# An antibody Fv against the ribosomal N-acetyltransferase YdaF

## The starting design and how it sits

The target is YdaF from the Terrabacteria group, possibly a single domain of it. Every structure here, and every gain or loss in binding, is a computational estimate and not a measurement.

Target sequence: MKQILTNFSKNFVEKRGIKWGIELKGTDGIIGTIGFQEWFHEHKRAELSYALFPNYWGKGYATEAVSKVISYGFKELDLTRIGAIVFIENKASNKLLTNLGFKKEGILRDYMYQNDVSFDTNLYSLLSVKP

Starting design: VH: EVQLVESGGGLVQPGGSLRLSCAASGFTSDTSQTHWVRQAPGKGLEWVAYIIPSIGKIDYADSVKGRFTISADTSKNTAYLQMNSLRAEDTAVYYCSRSRVMEPNGIQRFYWGQGTLVTVSS VL: DIQMTQSPSSLSASVGDRVTITCRASQAIDDYLAWYQQKPGKAPKLLIYAADYLDSGVPSRFSGSGSGTDFTLTISSLQPEDFATYYCQSYLGYLTFGQGTKVEIK

Predicted complex (target, then binder):
């Protein structure tokens, strides 16, 4: 499986974020998006976000894309911490992050508001490893 | 069929070095976790180290930090444990264990090799 | 760091007995819990993962239950081949093992 990165390099410098499109090898068009937001250069941290179109769920594609973006964040963006916020009920994302070694740091109460309801979220982090 | 085969164990004097290998087959992703776990004679299982090659994540048990180095060669589907400054308490059977994510539910299942014996003795 | 405590450390039982082994995590681990069986000279054999998923080829007399911090492995009717040492294992983060429970013939 491959991905193609749609880069907002000017936004990266000016707006503290970067976003890519996800694409499978041999298919036309993107199957989802992935990126860093809330990138604080002086603190060497950023927040991971991603989404796939529903037809592509449950096939390991998000895991592959997330692992590549994590590697890029540590190696090329000099991050020391990558964070993630996940709805508690999003079993797929919670397992994906746990499988990639993210640590759950806690629960953020009523952190997200959607469809007239507030939701708790899990707070995850992954720290860079020095050689 | 999934297989893990450890090799590289043997008898070594205190202060010596050994390199263990864990050759894997039947794994198609470099996003899996590979762990080394050891078991001293008559004792329980002790985690030693892990690596997730796709993201470069590595960690070690306190008892081996600075002496052991885990690495992987994804082109050979093989993980390694370089063991330096060996001590008598490092005597154990060393197992590799590697995860596989079961889709679509994302549940991890760990596979184990047969183990390789390391004896550190004068 | 997550610490896993098994109880009991050993037990004696007869063929046909119901055996229960418990495991407690020092902090919540959701369902990231596995059970292993190990016989002398052999690698650990996976029995249960995700707290209650029976691994393929494992006899149905084995079952797992629990979530969060308290977990149980049950053998409904002990067979001669079940005399072994059993380990619980958290896989939330790195692997953390209980100290083991030795099941012996009475």
């Amino acid at each position: 499986m491959k991905q193609i990165l749609t880069n907002f390099s000017k936004n990266f410098v000016e707006k503290r974020g970067i976003k890519w499109g996800i694409e499978l090898k041999g298919t036309d068009g993107i199957i989802g998006t992935i990126g860093f937001q809330e990138w604080f250069h002086e603190h060497k941290r950023a927040e991971l976000s991603y989404a796939l179109f529903p037809n592509y769920w449950g096939k390991g594609y998000a895991t592959e894309a997330v692992s590549k973006v994590i590697s890029y964040g540590f190696k090329e963006l000099d991050l020391t911490r990558i964070g993630a916020i996940v709805f508690i009920e999003n079993k797929a994302s919670n397992k994906l992050l746990t499988n990639l070694g993210f640590k759950k740091e806690g629960i953020l109460r009523d952190y997200m508001y959607q469809n007239d309801v507030s939701f708790d979220t899990n707070l995850y982090s992954l720290l860079s490893v020095k050689p | 069929e999934v297989q893990l085969v450890e090799s590289g164990g043997g008898l070594v004097q205190p202060g010596g070095s050994l390199r263990l290998s864990c050759a894997a087959s039947g794994f198609t992703s470099d996003t899996s976790q590979t762990h080394w776990v050891r078991q001293a004679p008559g004792k329980g299982l002790e985690w030693v180290a892990y690596i997730i090659p796709s993201i470069g994540k590595i960690d070690y048990a306190d008892s081996v930090k600075g002496r052991f180095t885990i690495s992987a060669d994804t082109s050979k589907n093989t993980a390694y444990l370089q063991m330096n400054s060996l001590r008598a308490e490092d005597t154990a059977v060393y197992y590799c264990s590697r995860s596989r994510v079961m889709e679509p539910n994302g549940i991890q299942r760990f596979y184990w090799g047969q183990g390789t014996l390391v004896t550190v003795s004068s | 760091d997550i610490q896993m405590t098994q109880s009991p450390s050993s037990l004696s039982a007869s063929v046909g007995d119901r055996v229960t082994i418990t495991c407690r995590a020092s902090q919540a681990i959701d369902d990231y819990l596995a059970w292993y069986q190990q016989k002398p000279g052999k690698a650990p054999k996976l029995l249960i993962y995700a707290a209650d998923y029976l691994d393929s080829g494992v006899p149905s007399r084995f079952s797992g239950s629990g979530s969060g911090t308290d977990f149980t492995l049950t053998i409904s009717s002990l067979q001669p081949e079940d005399f072994a040492t059993y380990y619980c294992q958290s896989y939330l983060g790195y692997l953390t093992f209980g100290q083991g429970t030795k099941v012996e013939i009475k």

Numbering runs sequentially along each chain. Binder residues are marked VH or VL, and unmarked residues belong to the target.

The Fv lies across two target helices. On one, VH T31 rests against T63, and VH I55 against S67 and I70. On the other, VH I52 meets L100, VL Y32 meets T98, and VL D31 forms a salt bridge with K95. VH Q33, V101, G106 and Q108 surround N99. At the edges, VH E103 and P104 reach the loop at G58, while VH K57 lies against L126 and V129.

Each trial is compared with the baseline, the best design so far.

## CDR-L1 and the helix around S67

Problem 1. Is VL D31->E predicted to be deleterious to binding?

Solution. Yes, severely, and the variant cannot be placed reliably on the target. Glutamate keeps the charge that pairs VL D31 with K95 but is one methylene longer, so this salt bridge may depend on reach as well as charge.

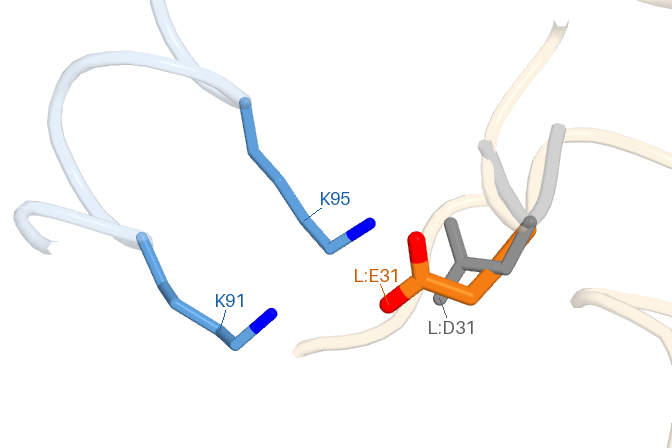
VL D31->E overlaid on the earlier pose near K91 and K95, with the old side chain gray, the new one orange and target residues blue. Here and below, any dashes link polar atoms that lie close in one sampled model; the text follows the consensus of the predictions, so the two can differ.

Problem 2. Does VH T31->S + VH T34->N strengthen the modelled hold on the target?

Solution. Yes, and this becomes the baseline. VH S31 trades threonine's packing on T63 for a hydrogen bond to S67, and VH I55 gains contact with L100. VH position 34 makes no lasting contact either way. The hydrogen bond plausibly helps, but neither mutation is tested alone.

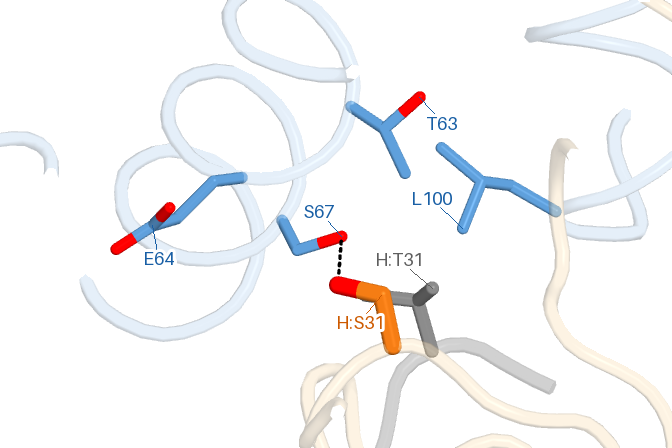
VH T31->S beside T63, E64, S67 and L100.

Problem 3. Does VH S54->Q improve predicted binding?

Solution. No, it is far worse. Both side chains only graze S67 and S71, yet the pose moves. The contacts do not explain the loss, though there may be little room for a longer residue.

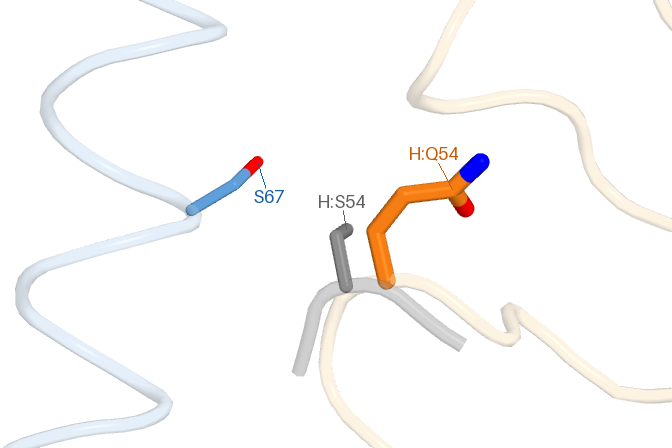
VH S54->Q beside S67.

Problem 4. Is predicted binding gained or reduced with VH S31->R + VH S54->Y + VL D30->Y + VL Y32->D?

Solution. Greatly reduced, with no dependable pose. In the baseline, VH S31 bonds to S67, VL Y32 lies on T98 and bonds to N99, and the other two positions only brush the target. Added bulk or the lost ring could be responsible.

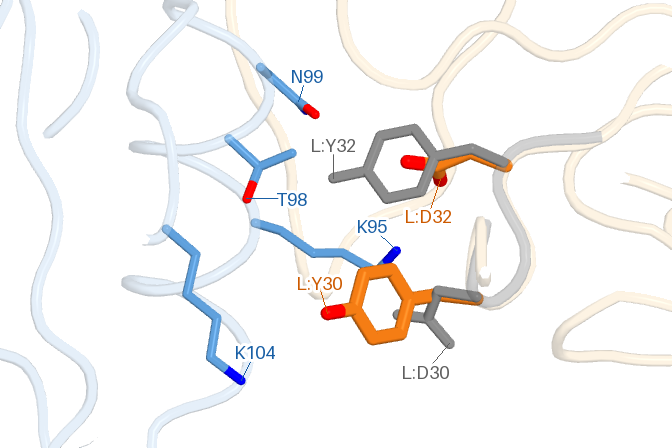
VL Y32->D and VL D30->Y overlaid on the earlier pose near K95, T98, N99 and K104.

Problem 5. Is VH S31->N deleterious to modelled binding?

Solution. No, it is advantageous and becomes the baseline. Asparagine keeps the hydrogen bond to S67 and restores packing on T63. Its amide appears to combine what serine and threonine each offer.

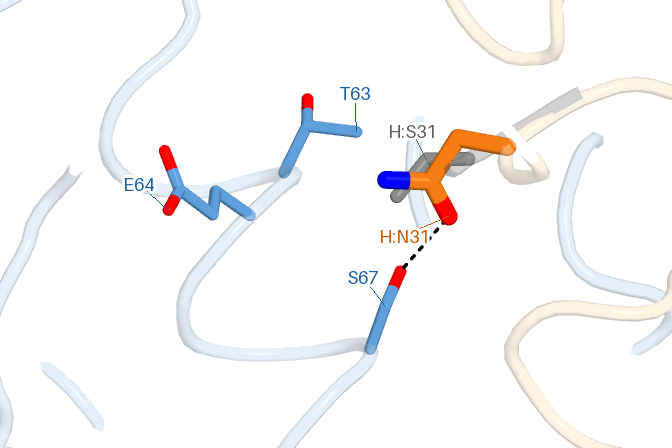
VH S31->N beside T63, E64 and S67.

## CDR-H2 and the loops around N99

Problem 6. Does VH Y50->H + VH I55->V strengthen the predicted hold on the target?

Solution. No, it weakens sharply. The shorter VH V55 keeps S67 and I70 but meets L126 instead of L100. VH position 50 loses its faint contact with G101, and VL Y32 loses its bond to N99. Poorer filling of the hydrophobic patch is one possible cause.

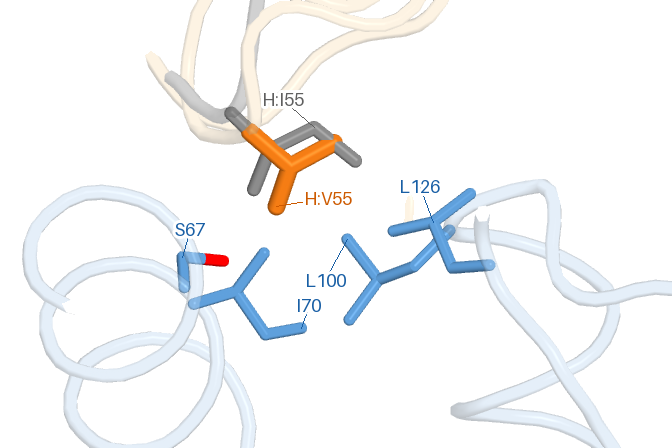
VH I55->V among S67, I70, L100 and L126.

Problem 7. Does VL Y32->H make the Fv bind better in the model?

Solution. No, it binds far worse, and the pose changes. Tyrosine lies against T98 and hydrogen-bonds to N99, whereas histidine only skims K95. The smaller ring apparently cannot do either job.

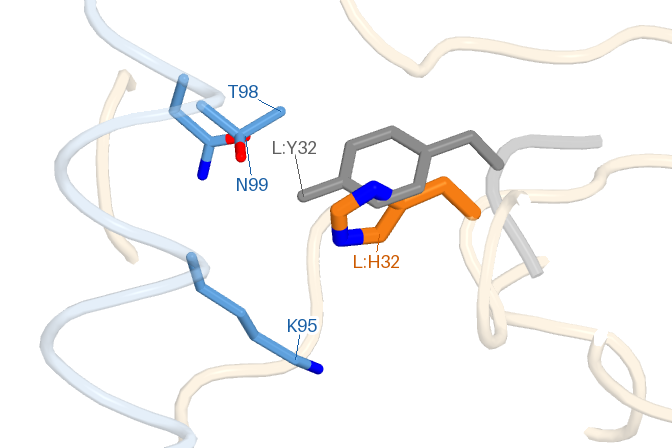
VL Y32->H near K95, T98 and N99.

Problem 8. Is computed binding gained or reduced with VH I52->Y + VH G56->F + VH I58->Y + VH V101->N?

Solution. Reduced. The tyrosines keep the contacts with L100 and V129, VH F56 picks up S71 and K75, and VH K57 gains a bond to the L127 backbone. However, VH N101 gives up valine's backbone bond to N99 and its packing on N99 and L100, while VH M102 leaves K95 and L96. These central losses may outweigh the gains at the edge.

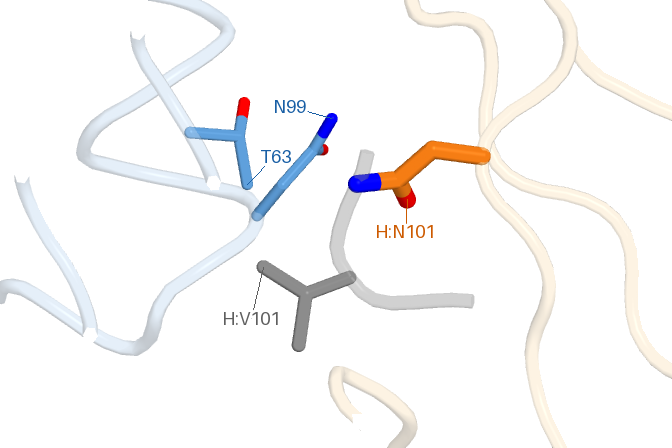
VH V101->N near T63 and N99, with the old binder overlaid on the new pose.

Problem 9. Is VH P104->E predicted to harm binding?

Solution. Yes. Proline makes no stable contact in this baseline, while glutamate adds a backbone-to-backbone hydrogen bond with G58. VH E103 and G106 also gain contacts, but VH V101 loses its bond to N99 and packing on L100, and VH M102 leaves K95. Proline's rigidity may help shape the loop.

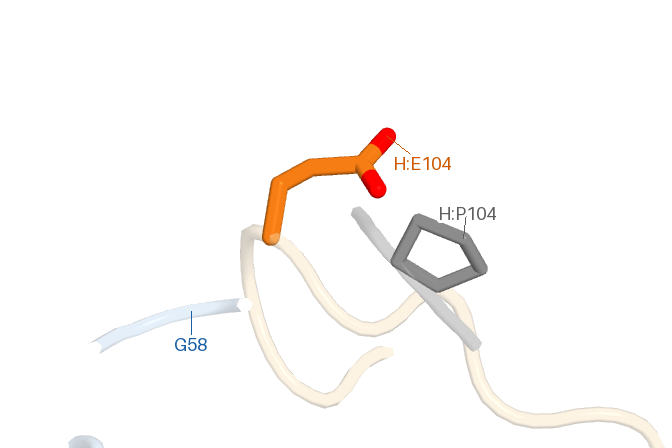
VH P104->E beside G58.

Problem 10. Does VH K57->H + VL Y32->R tighten the modelled grip?

Solution. No, it is far weaker, and the placement is uncertain. The mutations remove the lysine lying on L126 and the tyrosine serving T98 and N99. Arginine also brings positive charge near K95, but either change could be at fault.

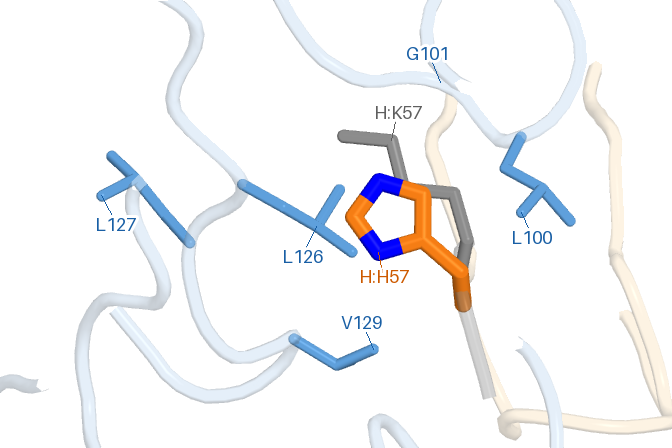
VH K57->H overlaid on the earlier pose near L100, L126, L127 and V129.

## CDR-H3 and its neighbours

Problem 11. Does VH N31->S + VH S99->G + VH M102->K + VL Y94->E improve predicted binding?

Solution. Yes, and all four carry into the new baseline. VH S31 keeps the S67 bond but loses T63, and VH K102 gives up methionine's packing on K95 and L96. The other two positions make no persistent contact before or after. VH E103 gains G58 and G60, and VH P104 gains G58, while VH V101 loses its N99 bond and L100 packing, and VL Y32 its N99 bond.

CDR-H3 may settle better against the target loop, though the contacts alone do not explain the gain. The trial does not show that serine beats asparagine at VH position 31.

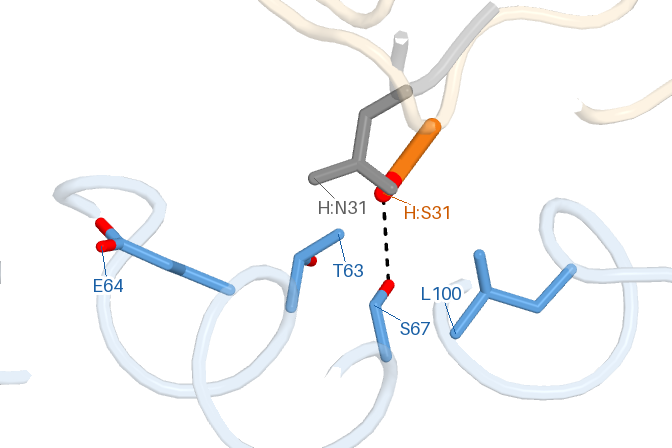
VH N31->S beside T63, E64, S67 and L100.

Problem 12. Is predicted binding gained or reduced with VH E103->R?

Solution. Greatly reduced, and no trustworthy pose emerges. Glutamate lies along G58, K59 and G60. Arginine is larger and reverses the charge beside K59, so crowding or repulsion is a likely cause.

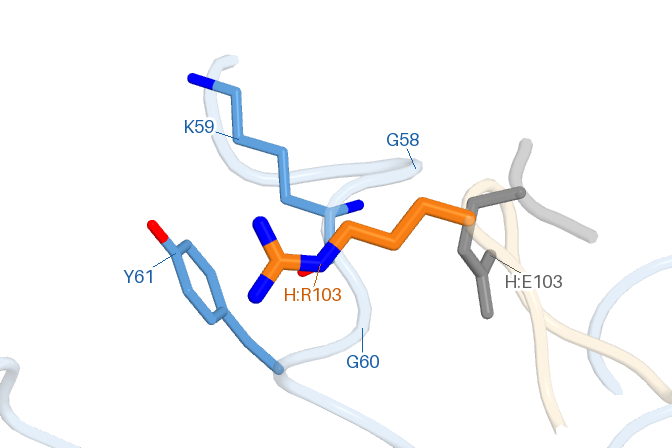
VH E103->R beside G58, K59, G60 and Y61.

Problem 13. Is VH I55->K + VH G106->A + VH I107->V + VH Q108->Y deleterious to computed binding?

Solution. Yes, strongly, and the pose is in doubt. In the baseline, VH I55 covers S67, I70 and L100, VH I107 rests on K95, and VH G106 and Q108 bond to N99. Lysine probably suits the hydrophobic patch poorly, but its effect is not isolated.

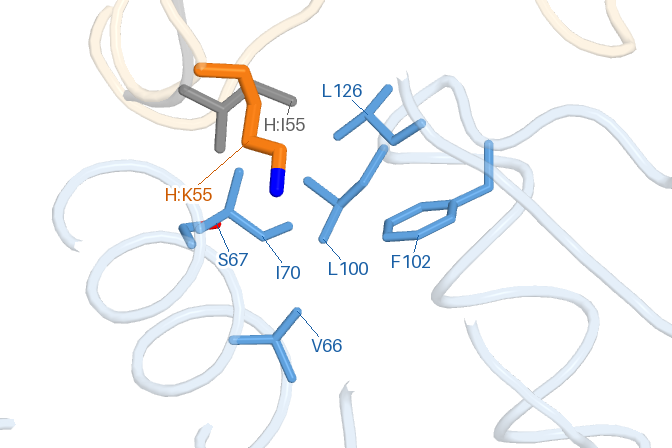
VH I55->K overlaid on the earlier pose near S67, I70, L100 and L126.

Problem 14. Does VH Q108->M strengthen the predicted hold on the target?

Solution. No, it gets weaker. Methionine is similar in size and still touches N99, but glutamine's hydrogen bond is gone. This suggests that N99 favors a polar partner here.

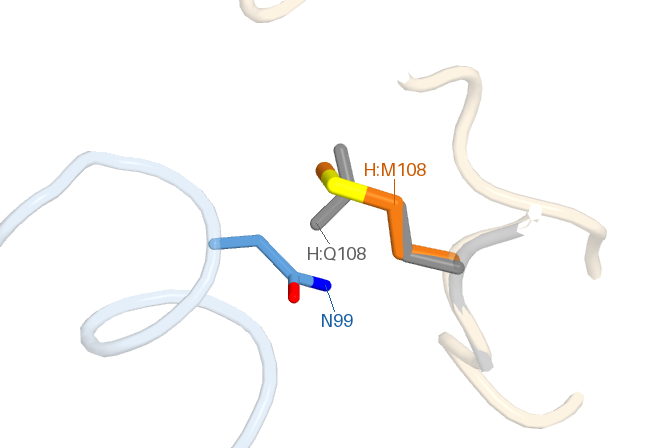
VH Q108->M beside N99.

Problem 15. Does VH G56->A + VH P104->T + VH G106->R + VL Y32->W make the Fv bind better in the model?

Solution. No, it binds far worse, with no convincing placement. The original residues lie, in order, near V129, on G58, bonded through the backbone to N99, and on T98. Replacing glycines and a proline may reshape the loops, and tryptophan adds bulk, but the causes cannot be separated.

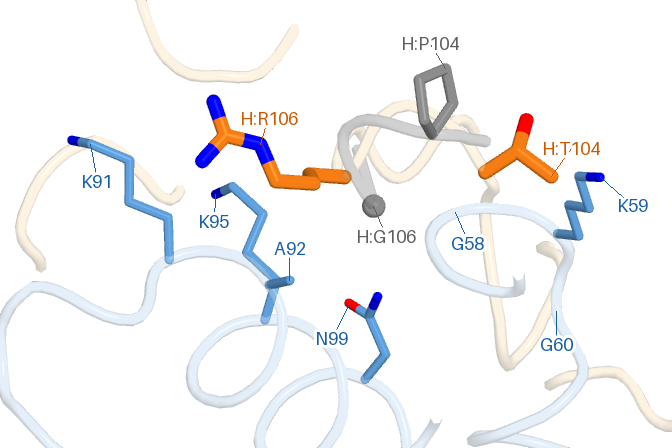
VH G106->R and VH P104->T overlaid on the earlier pose near G58, K59, K95 and N99.

## What this target wants

The best design comes from trial 11 and carries VH T31->S + VH T34->N + VH S99->G + VH M102->K + VL Y94->E. It has a confidently modelled interface and is predicted to bind far better than the start.

Best design: VH: EVQLVESGGGLVQPGGSLRLSCAASGFTSDSSQNHWVRQAPGKGLEWVAYIIPSIGKIDYADSVKGRFTISADTSKNTAYLQMNSLRAEDTAVYYCSRGRVKEPNGIQRFYWGQGTLVTVSS VL: DIQMTQSPSSLSASVGDRVTITCRASQAIDDYLAWYQQKPGKAPKLLIYAADYLDSGVPSRFSGSGSGTDFTLTISSLQPEDFATYYCQSYLGELTFGQGTKVEIK

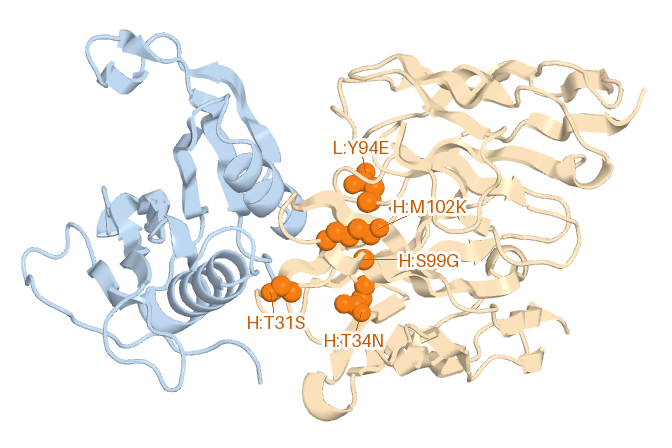
The final complex, with the target pale blue, the binder pale orange and side chains that differ from the start as orange spheres.

The predictions favor hydrogen bonds around N99, from VH Q33, the backbone of VH G106 and the amide of VH Q108, with VH V101 packed alongside. They favor a short acid at VL 31 for K95, tyrosine at VL 32 for T98, and glutamate and proline at VH 103 and 104 for the G58 loop. S67 suits a compact polar residue, serine or asparagine, at VH 31. The best design also keeps isoleucines at VH 52 and 55 over the patch formed by I70 and L100, although neither is varied alone.

The predictions disfavor lengthening VL D31 or VH S54, replacing VL Y32 or VH P104, reversing the charge of VH E103, and making VH Q108 nonpolar. A mutation that looks conservative, or adds a contact, can still lower predicted binding.